Researcher: The target is ADP-heptose synthase from Brevibacillus: MSKPFVIEAIMLAIYGELMAPSQPVEYLIPASTIYELDEFIQSPEPIMPLAGDDQYVRKVMQEMSKFFSDPFNRKRLEKGLIAPWSKVPFTFPNGVTLTIVNGEDNAMWGEIFDPVETQLLLTSIRFEVPMITDQPDFQDRILEYVVPVQFYDVEDFEFALEQGISLKELQEP

The starting nanobody, numbered sequentially along its chain, is: QLQLVESGGGLVQAGGSMRLSCAASRNIIRSTLGWHRQAPGKQRELVAKIRPRVADYADSVKGRFTISRDNTKNTVYLQMNSLKVEDTAVYYCAARRRHLYNVYWGQGTQVTVSS

Folding the sequences together gives this model.
């Protein structure tokens, strides 16, 4: 059974280890972060400091964008993402499942978190699934405002796979 | 490539107000924009930043300074009220988009608060 995590799409391009996990994994990806990939692809500004790394990340983003833009996959998304919080899974032979989530707009977090951050938090809360994020400022605000989510940095990903959600439940007093 | 140009600095008496502007050469709607300042002999410090929907402030300026943005003009503002002599510094505009590597800085504008 795949272990679920909430993540934004671009992180799967930046951190190749997330697409080669030691165990089956499901990534819940807010649909808005898939659409954002084209903006990053077209940006003249680097994502990575080294040109070779930046070129590689851009190649992966282009492959992801092409996959979801394929007419068959696009039709699945268009039909499957109509209702709020609907999900469309794409399962790959290596045990990775990319599940696109139709997140609901919600202004409740808008004074603390930006739109992408809000989608990640709401998805994590709705499905009771931990997040993976590499953004320290976002992590700090989650803790400061006591948002009821669990998150992991990428360096803790394999540890999180081994522990899963059930260990979080055992940690309560 | 992204260019930031500050304006609005100058000399002001303590207790007065001043508004800084920072014009961006390109669309900033998805960027985090900020104001930093550097007083003589001190390290540059964050004053205020504004993400697409959220603003944050240093403790020393809360209640006195307001950061705002006008995405249609690609401009960010810093309204500074109840100015103190310790607010004297060169003020720098900065911009960064989430996941992009570069941080862009303006040239700076001097703010001098006289007693």
């Amino acid at each position: 059974m795949s272990k679920p995590f909430v993540i934004e799409a671009i992180m799967l391009a930046i951190y190749g280890e997330l697409m080669a996990p030691s165990q089956p994994v499901e990534y819940l990806i807010p649909a808005s972060t898939i659409y954002e990939l084209d903006e990053f692809i077209q940006s003249p500004e680097p994502i990575m400091p080294l040109a070779g790394d930046d070129q590689y990340v851009r190649k992966v983003m282009q492959e992801m964008s092409k996959f979801f833009s394929d007419p068959f996959n696009r039709k699945r998304l268009e039909k499957g993402l109509i209702a709020p919080w609907s999900k469309v899974p794409f399962t790959f032979p290596n045990g990775v499942t990319l599940t696109i989530v139709n997140g609901e707009d919600n202004a409740m977090w808008g004074e603390i978190f930006d739109p992408v951050e809000t989608q990640l938090l709401l998805t994590s809360i709705r499905f009771e699934v931990p997040m993976i994020t590499d953004q320290p400022d976002f992590q700090d605000r989650i803790l400061e405002y006591v948002v009821p989510v669990q998150f992991y940095d990428v360096e803790d990903f394999e540890f999180a796979l081994e522990q899963g959600i059930s260990l979080k439940e055992l940690q309560e007093p | 490539q992204l260019q930031l140009v500050e304006s609005g600095g100058g000399l002001v008496q303590a207790g007065g107000s001043m508004r800084l502007s920072c014009a961006a050469s390109r669309n900033i709607i998805r960027s985090t924009l900020g104001w930093h300042r550097q007083a003589p002999g001190k390290q540059r410090e964050l004053v205020a930043k504004i993400r697409p929907r959220v603003a944050d402030y240093a403790d020393s300026v809360k209640g006195r300074f307001t950061i705002s943005r006008d995405n249609t003009k690609n401009t960010v503002y810093l309204q500074m009220n109840s100015l103190k002599v310790e607010d004297t510094a060169v003020y720098y505009c900065a911009a960064r988009r989430r996941h992009l590597y570069n941080v862009y800085w303006g040239q700076g504008t001097q703010v001098t608060v006289s007693s």

Modeller: All structures and outcomes here are computed rather than measured, and real binding may differ.

Researcher: In the binder's CDR3, His99 hydrogen-bonds to target Glu8 and lies against Ile10, Met11, Phe40 and Gln135, while binder Tyr104 rests on target Glu45. How would p.His99Leu/p.Tyr104Arg change the interaction?

Modeller: It is predicted to weaken it, so the starting design stays. No reliable pose emerges. Leucine cannot make histidine's side-chain hydrogen bond, but either swap could be responsible.

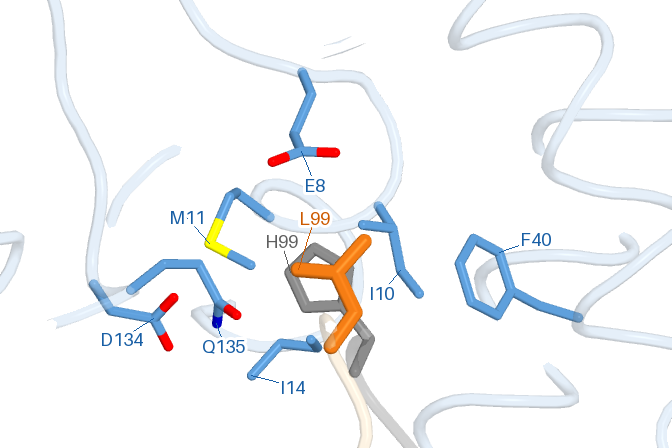
The p.His99Leu swap, with the old side chain gray, the new one orange, and target residues including Glu8, Met11 and Phe40 blue. The close-ups each come from a single predicted structure, whose polar contacts are dashed; the discussion ignores those that don't recur across predictions.

Researcher: Binder Arg97, also in CDR3, forms salt bridges with target Glu36 and Glu39 and touches Phe40. How does p.Arg97Met/p.His99Glu, which again replaces that histidine, bind compared with the starting design?

Modeller: It is expected to bind more weakly and is dropped. Its placement is uncertain, but removing a positive charge and adding a negative one probably suits this acidic surface poorly.

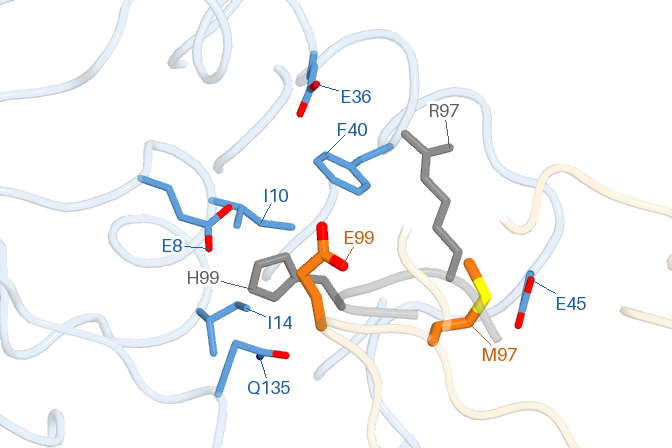
The p.Arg97Met/p.His99Glu swaps with target residues including Glu8, Glu36 and Phe40.

Researcher: Binder Val54 in CDR2 touches target Ile112. With the histidine beside target Glu8 also changed, is p.Val54Ile/p.His99Leu one to keep or toss?

Modeller: Toss; predicted binding worsens, with no dependable pose. Every variant replacing His99 has lost ground, which suggests it matters, though none changes it alone.

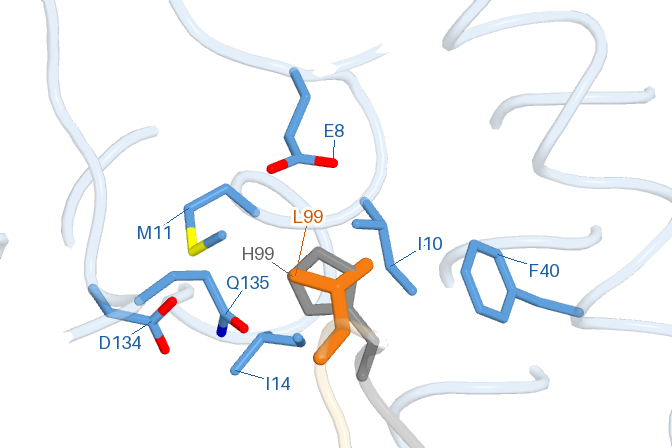
The p.His99Leu swap with target residues including Glu8, Ile10 and Gln135.

Researcher: Binder Arg26 in CDR1 makes a salt bridge with target Glu45. What's the verdict on p.Arg26Asn?

Modeller: Indifferent: no real change is predicted, and Arg26 stays. The bridge may be dispensable, although the variant's pose is too uncertain to say what happens in its absence.

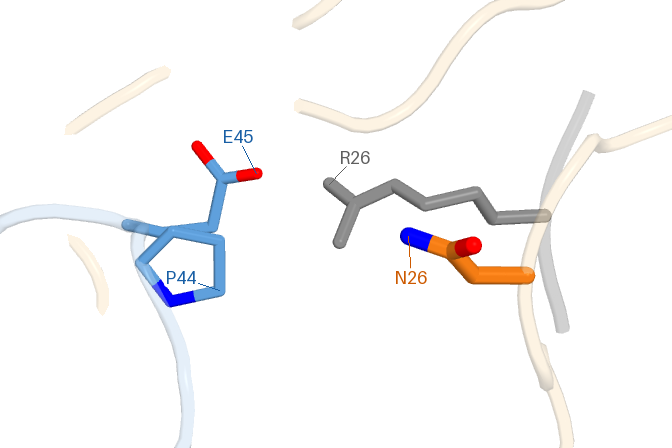
The p.Arg26Asn swap with target Pro44 and Glu45.

Researcher: Binder Arg51 in CDR2 pairs with target Asp137 and lies against target Arg141. Is binding up, down or flat after p.Arg51Asn?

Modeller: Sharply up in the prediction, making this the best design so far. Asn51 hardly reaches either residue, so relieving repulsion between the arginines probably outweighs the lost salt bridge. Other pairings shift too: binder Arg30 trades target Glu39 for Glu8 and Asp114, and binder Arg98 loses its bridges to target Glu8 and Glu36.

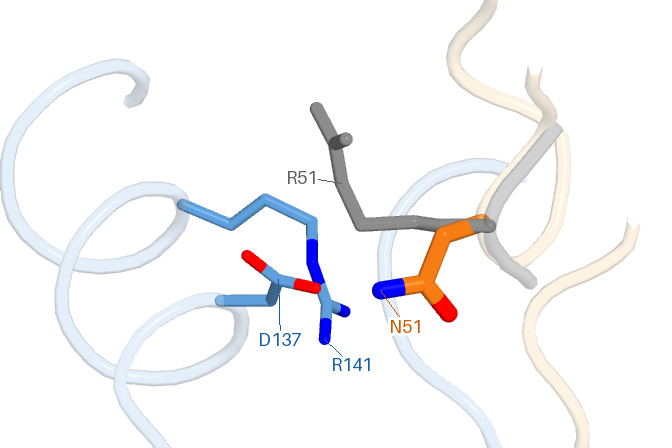
The p.Arg51Asn swap with target Asp137 and Arg141, the old binder overlaid on the new pose.

Researcher: Binder Arg30 in CDR1 now bridges to target Glu8, Glu36 and Asp114 and touches Val116, while binder Asn51 makes little contact. How does p.Arg30Thr/p.Asn51His fare against the best design so far?

Modeller: It fares better in the model, and both swaps carry forward. Thr30 rests on target Asp114, and His51 hydrogen-bonds to target Asp114 and Glu117. Binder Arg98 regains target Glu8 and settles against Val116 and Gln135. Histidine plausibly offers hydrogen bonds without arginine's full charge, and threonine may leave room for Arg98, but their contributions cannot be separated.

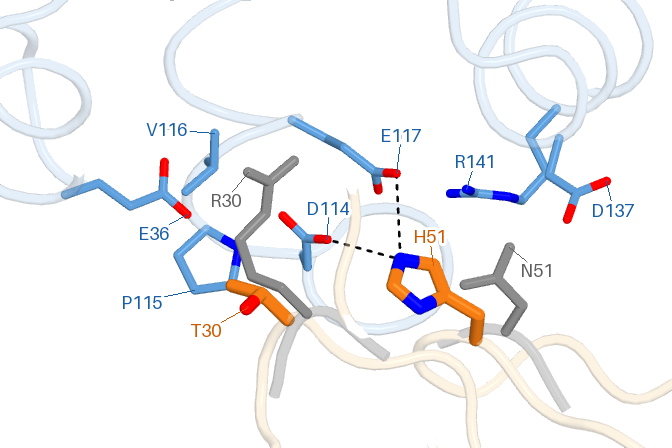
The p.Arg30Thr/p.Asn51His swaps with target residues including Asp114, Glu117 and Arg141.

Researcher: In CDR3, binder Arg98 now pairs with target Glu8, Asp114 and Glu117. Binder Tyr101 lies along target Pro46 to Pro49, bonding backbone to backbone with Pro46. How would p.Arg98Leu/p.Tyr101Phe change the interaction?

Modeller: It is predicted to weaken it greatly, so neither swap stays. There is no trustworthy pose, but losing the charge that serves an acidic cluster seems a likelier cause than losing tyrosine's hydroxyl.

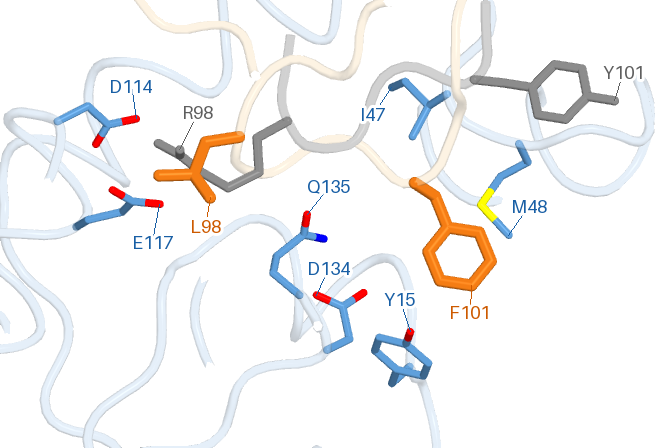
The p.Arg98Leu/p.Tyr101Phe swaps with target residues including Ile47, Met48, Asp114 and Glu117.

Researcher: Binder His51 hydrogen-bonds to target Asp114 and Glu117. How does p.His51Val bind compared with the best design so far?

Modeller: Far more weakly, by prediction, so His51 remains. Val51 only grazes target Ile112, Asp137 and Arg141. Binder Arg53 loses its backbone bond to target Glu111, and binder Arg98 exchanges target Glu117 for Glu36. Valine's side chain cannot hydrogen-bond, so this position seems to need polarity as well as freedom from repulsion.

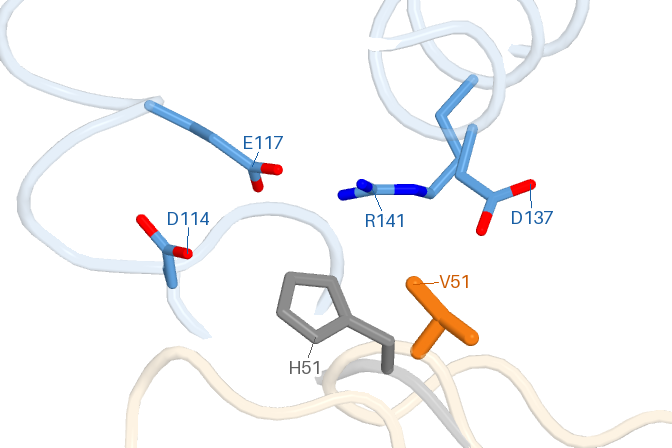
The p.His51Val swap with target Asp114, Glu117, Asp137 and Arg141.

Researcher: Binder Pro52 in CDR2 sits against target Glu111 to Asp114, and binder Arg97 still bridges to target Glu36 and Glu39. Keep or toss p.Pro52Leu/p.Arg97Asn?

Modeller: Toss; computed binding is much worse, and the binder cannot be placed with confidence. Asparagine gives up the charge behind those bridges, and leucine may crowd the target. Either could explain it.

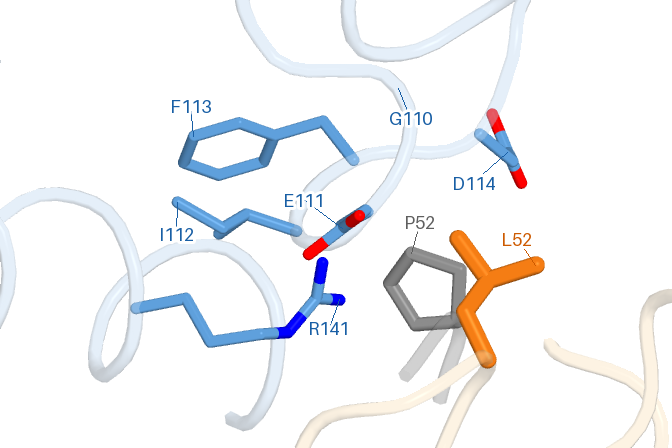
The p.Pro52Leu swap with target residues including Glu111, Ile112, Phe113 and Asp114.

Researcher: Binder Asn102 in CDR3 hydrogen-bonds to target Glu45 and touches Pro46. What's the verdict on p.Asn102Gly?

Modeller: Indifferent: predicted binding is about the same, so Asn102 stays. Glycine scarcely meets either residue, while binder Gln1 and Leu100 pick up contacts with target Pro44 and Ser43, respectively. The asparagine side chain probably contributes little.

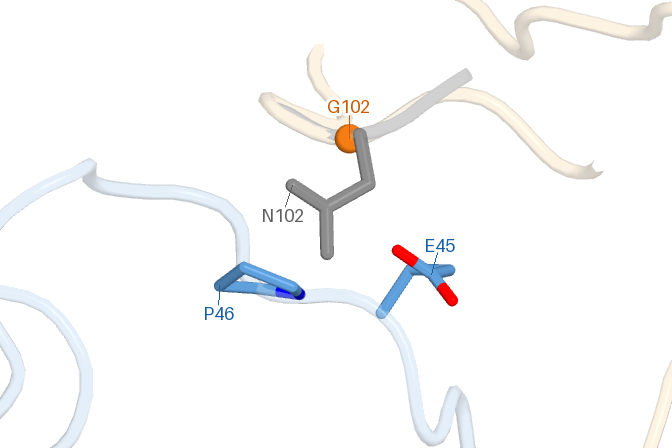
The p.Asn102Gly swap with target Glu45 and Pro46.

Researcher: Its CDR3 neighbour Val103 has no consistent contact with the target. Up, down or flat after p.Val103Pro?

Modeller: Up, in the model, and this becomes the best design so far. Pro103 makes no lasting contact either. Binder Gln1 gains target Pro44 and binder Lys49 bridges to target Asp137, while binder Asn102 leaves target Pro46. Direct contacts don't explain the gain; proline may stiffen the loop in a useful shape.

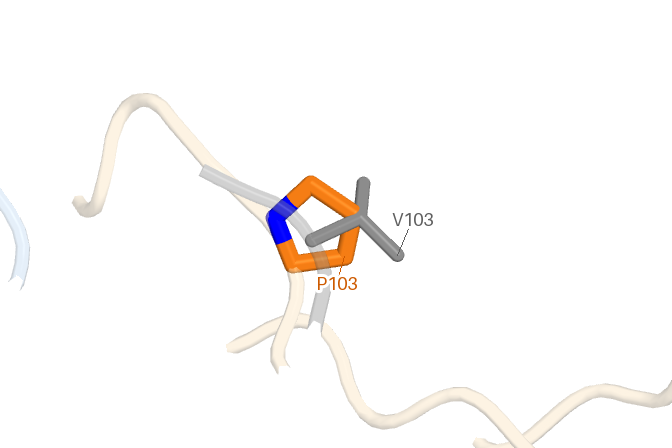
The p.Val103Pro swap, with no target residue near enough to draw.

Researcher: Binder Tyr101 now touches target Pro46, Met48 and Pro49 and retains its backbone bond to Pro46. Briefly, how does p.Tyr101Gln fare?

Modeller: About equally in the prediction, so it isn't adopted. Gln101 preserves those contacts, touches target Ile47 and hydrogen-bonds to its backbone. An aromatic ring seems unnecessary here, perhaps because the bond to Pro46 uses only the main chain.

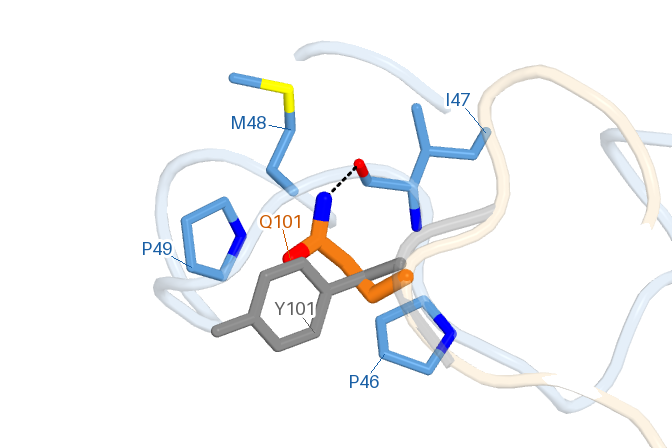
The p.Tyr101Gln swap with target Pro46, Ile47, Met48 and Pro49.

Researcher: Binder Pro52 currently touches target Glu111, Ile112 and Phe113, and binder Tyr101 still lies along the target's Pro46 loop. How would p.Pro52Ala/p.Tyr101Gln change the interaction?

Modeller: It is expected to strengthen it, and both swaps carry forward. Ala52 touches target Ile112 and Phe113, and Gln101 makes the contacts just described. Binder His51 gains a hydrogen bond to target Arg141, while binder Lys49 loses target Asp137. Since the glutamine alone changes little, the gain probably comes from alanine or the combination, perhaps by letting CDR2 settle differently.

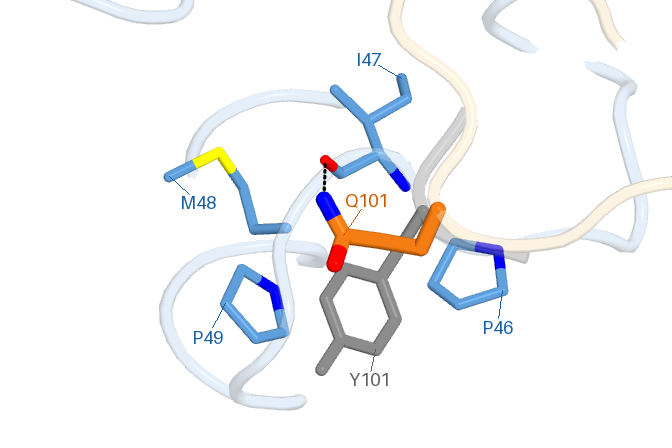
The p.Tyr101Gln swap in this variant, with target Pro46 to Pro49.

Researcher: Binder Ile29 in CDR1 rests on target Pro115. Binder Arg98 bridges to target Glu8, Glu36 and Asp114 and touches Val116 and Gln135. How does p.Ile29Met/p.Arg98Ser bind compared with the best design so far?

Modeller: It is predicted to bind far more weakly and is discarded. Met29 holds no stable contact, Ser98 only brushes target Gln135, and binder His51 loses its bond to target Asp114. The missing salt bridges are a likely cause, consistent with the earlier Arg98 replacement, though both come with another swap.

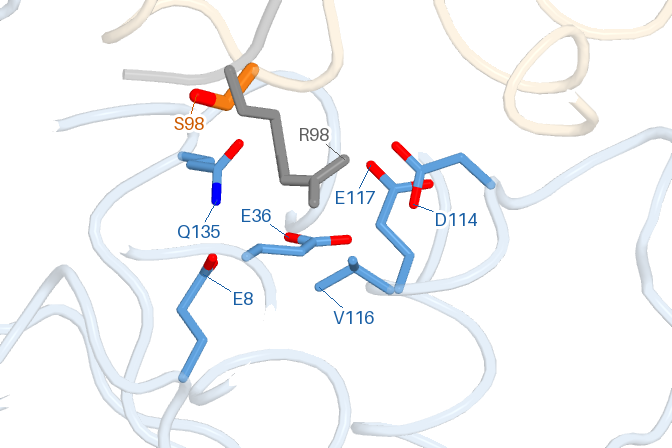
The p.Arg98Ser swap with target residues including Glu8, Glu36, Asp114 and Gln135.

Researcher: Binder Asn102 still hydrogen-bonds to target Glu45. Up, down or flat after p.Asn102Ile?

Modeller: Flat, as modelled, so Asn102 remains. Isoleucine gives up the hydrogen bond and leans on target Pro46. Together with the glycine result, this suggests a tolerant position.

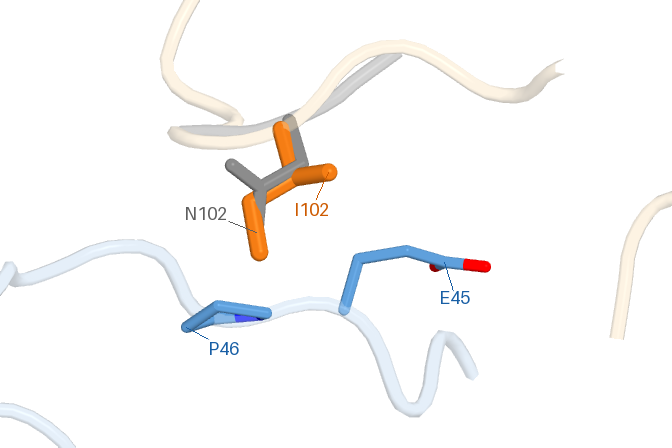
The p.Asn102Ile swap with target Glu45 and Pro46.

Researcher: Binder Gln101 runs along target Pro46 to Pro49, and binder Tyr104 hydrogen-bonds to target Ser43 and touches Pro44 and Glu45. Keep or toss p.Gln101Phe/p.Tyr104Phe?

Modeller: Either; predicted binding is essentially unaffected, and the design stays as it is. Phe101 keeps the backbone bond and touches target Pro46 and Pro49, while Phe104 touches target Glu45. Hydrogen bonds to target Ser43, Glu45 and Ile47 disappear, so they may add little, or the rings may compensate.

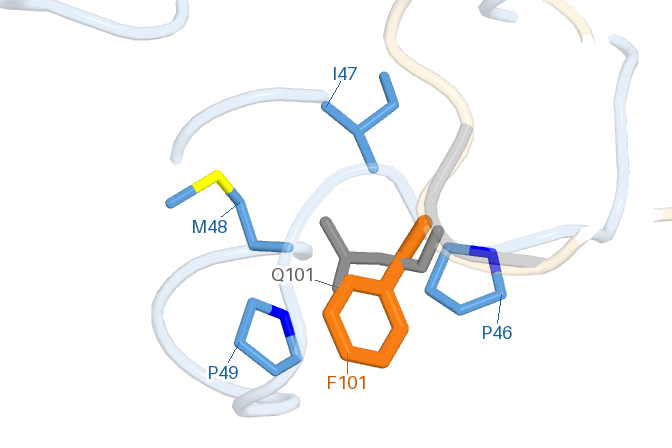
The p.Gln101Phe swap with target Pro46, Ile47, Met48 and Pro49.

Researcher: Which design is best overall?

Modeller: The one carrying p.Arg30Thr/p.Arg51His/p.Pro52Ala/p.Tyr101Gln/p.Val103Pro. It is predicted to bind far better than the start, with a confidently modelled interface: QLQLVESGGGLVQAGGSMRLSCAASRNIITSTLGWHRQAPGKQRELVAKIHARVADYADSVKGRFTISRDNTKNTVYLQMNSLKVEDTAVYYCAARRRHLQNPYWGQGTQVTVSS

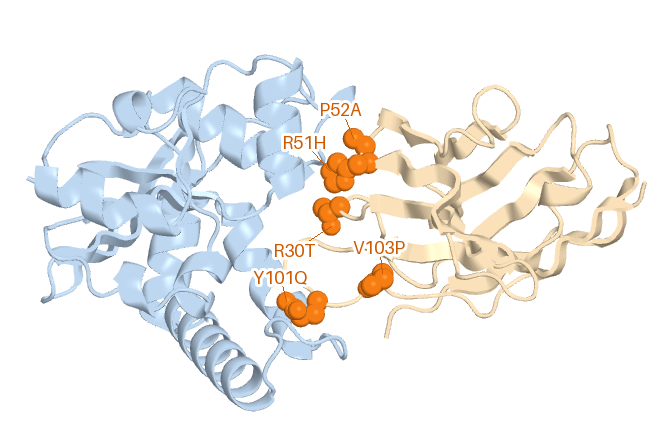
The final complex, with the target pale blue, the binder pale orange, and side chains that differ from the start as orange spheres.

Researcher: What does this target want from a binder?

Modeller: The predictions favor positive charge aimed at its acidic residues: binder Arg97 at target Glu36 and Glu39, and binder Arg98 at target Glu8, Glu36 and Asp114. Next to them, they favor binder His99, which hydrogen-bonds to target Glu8 and Gln135 while nestling against Ile10, Met11, Ile14 and Phe40. The evidence for all three comes from paired swaps.

In CDR2, they favor a polar residue without a full positive charge at binder position 51, where histidine reaches target Asp114, Glu117 and Arg141. Small residues at binder positions 30 and 52 do well in the combinations tried, and proline at 103 appears to help indirectly. Binder position 101 keeps its backbone bond to target Pro46 with tyrosine, glutamine or phenylalanine, and position 102 is also forgiving.

They argue against arginine or valine at binder position 51, against removing the charges at 97 and 98, and against leucine or glutamate at 99.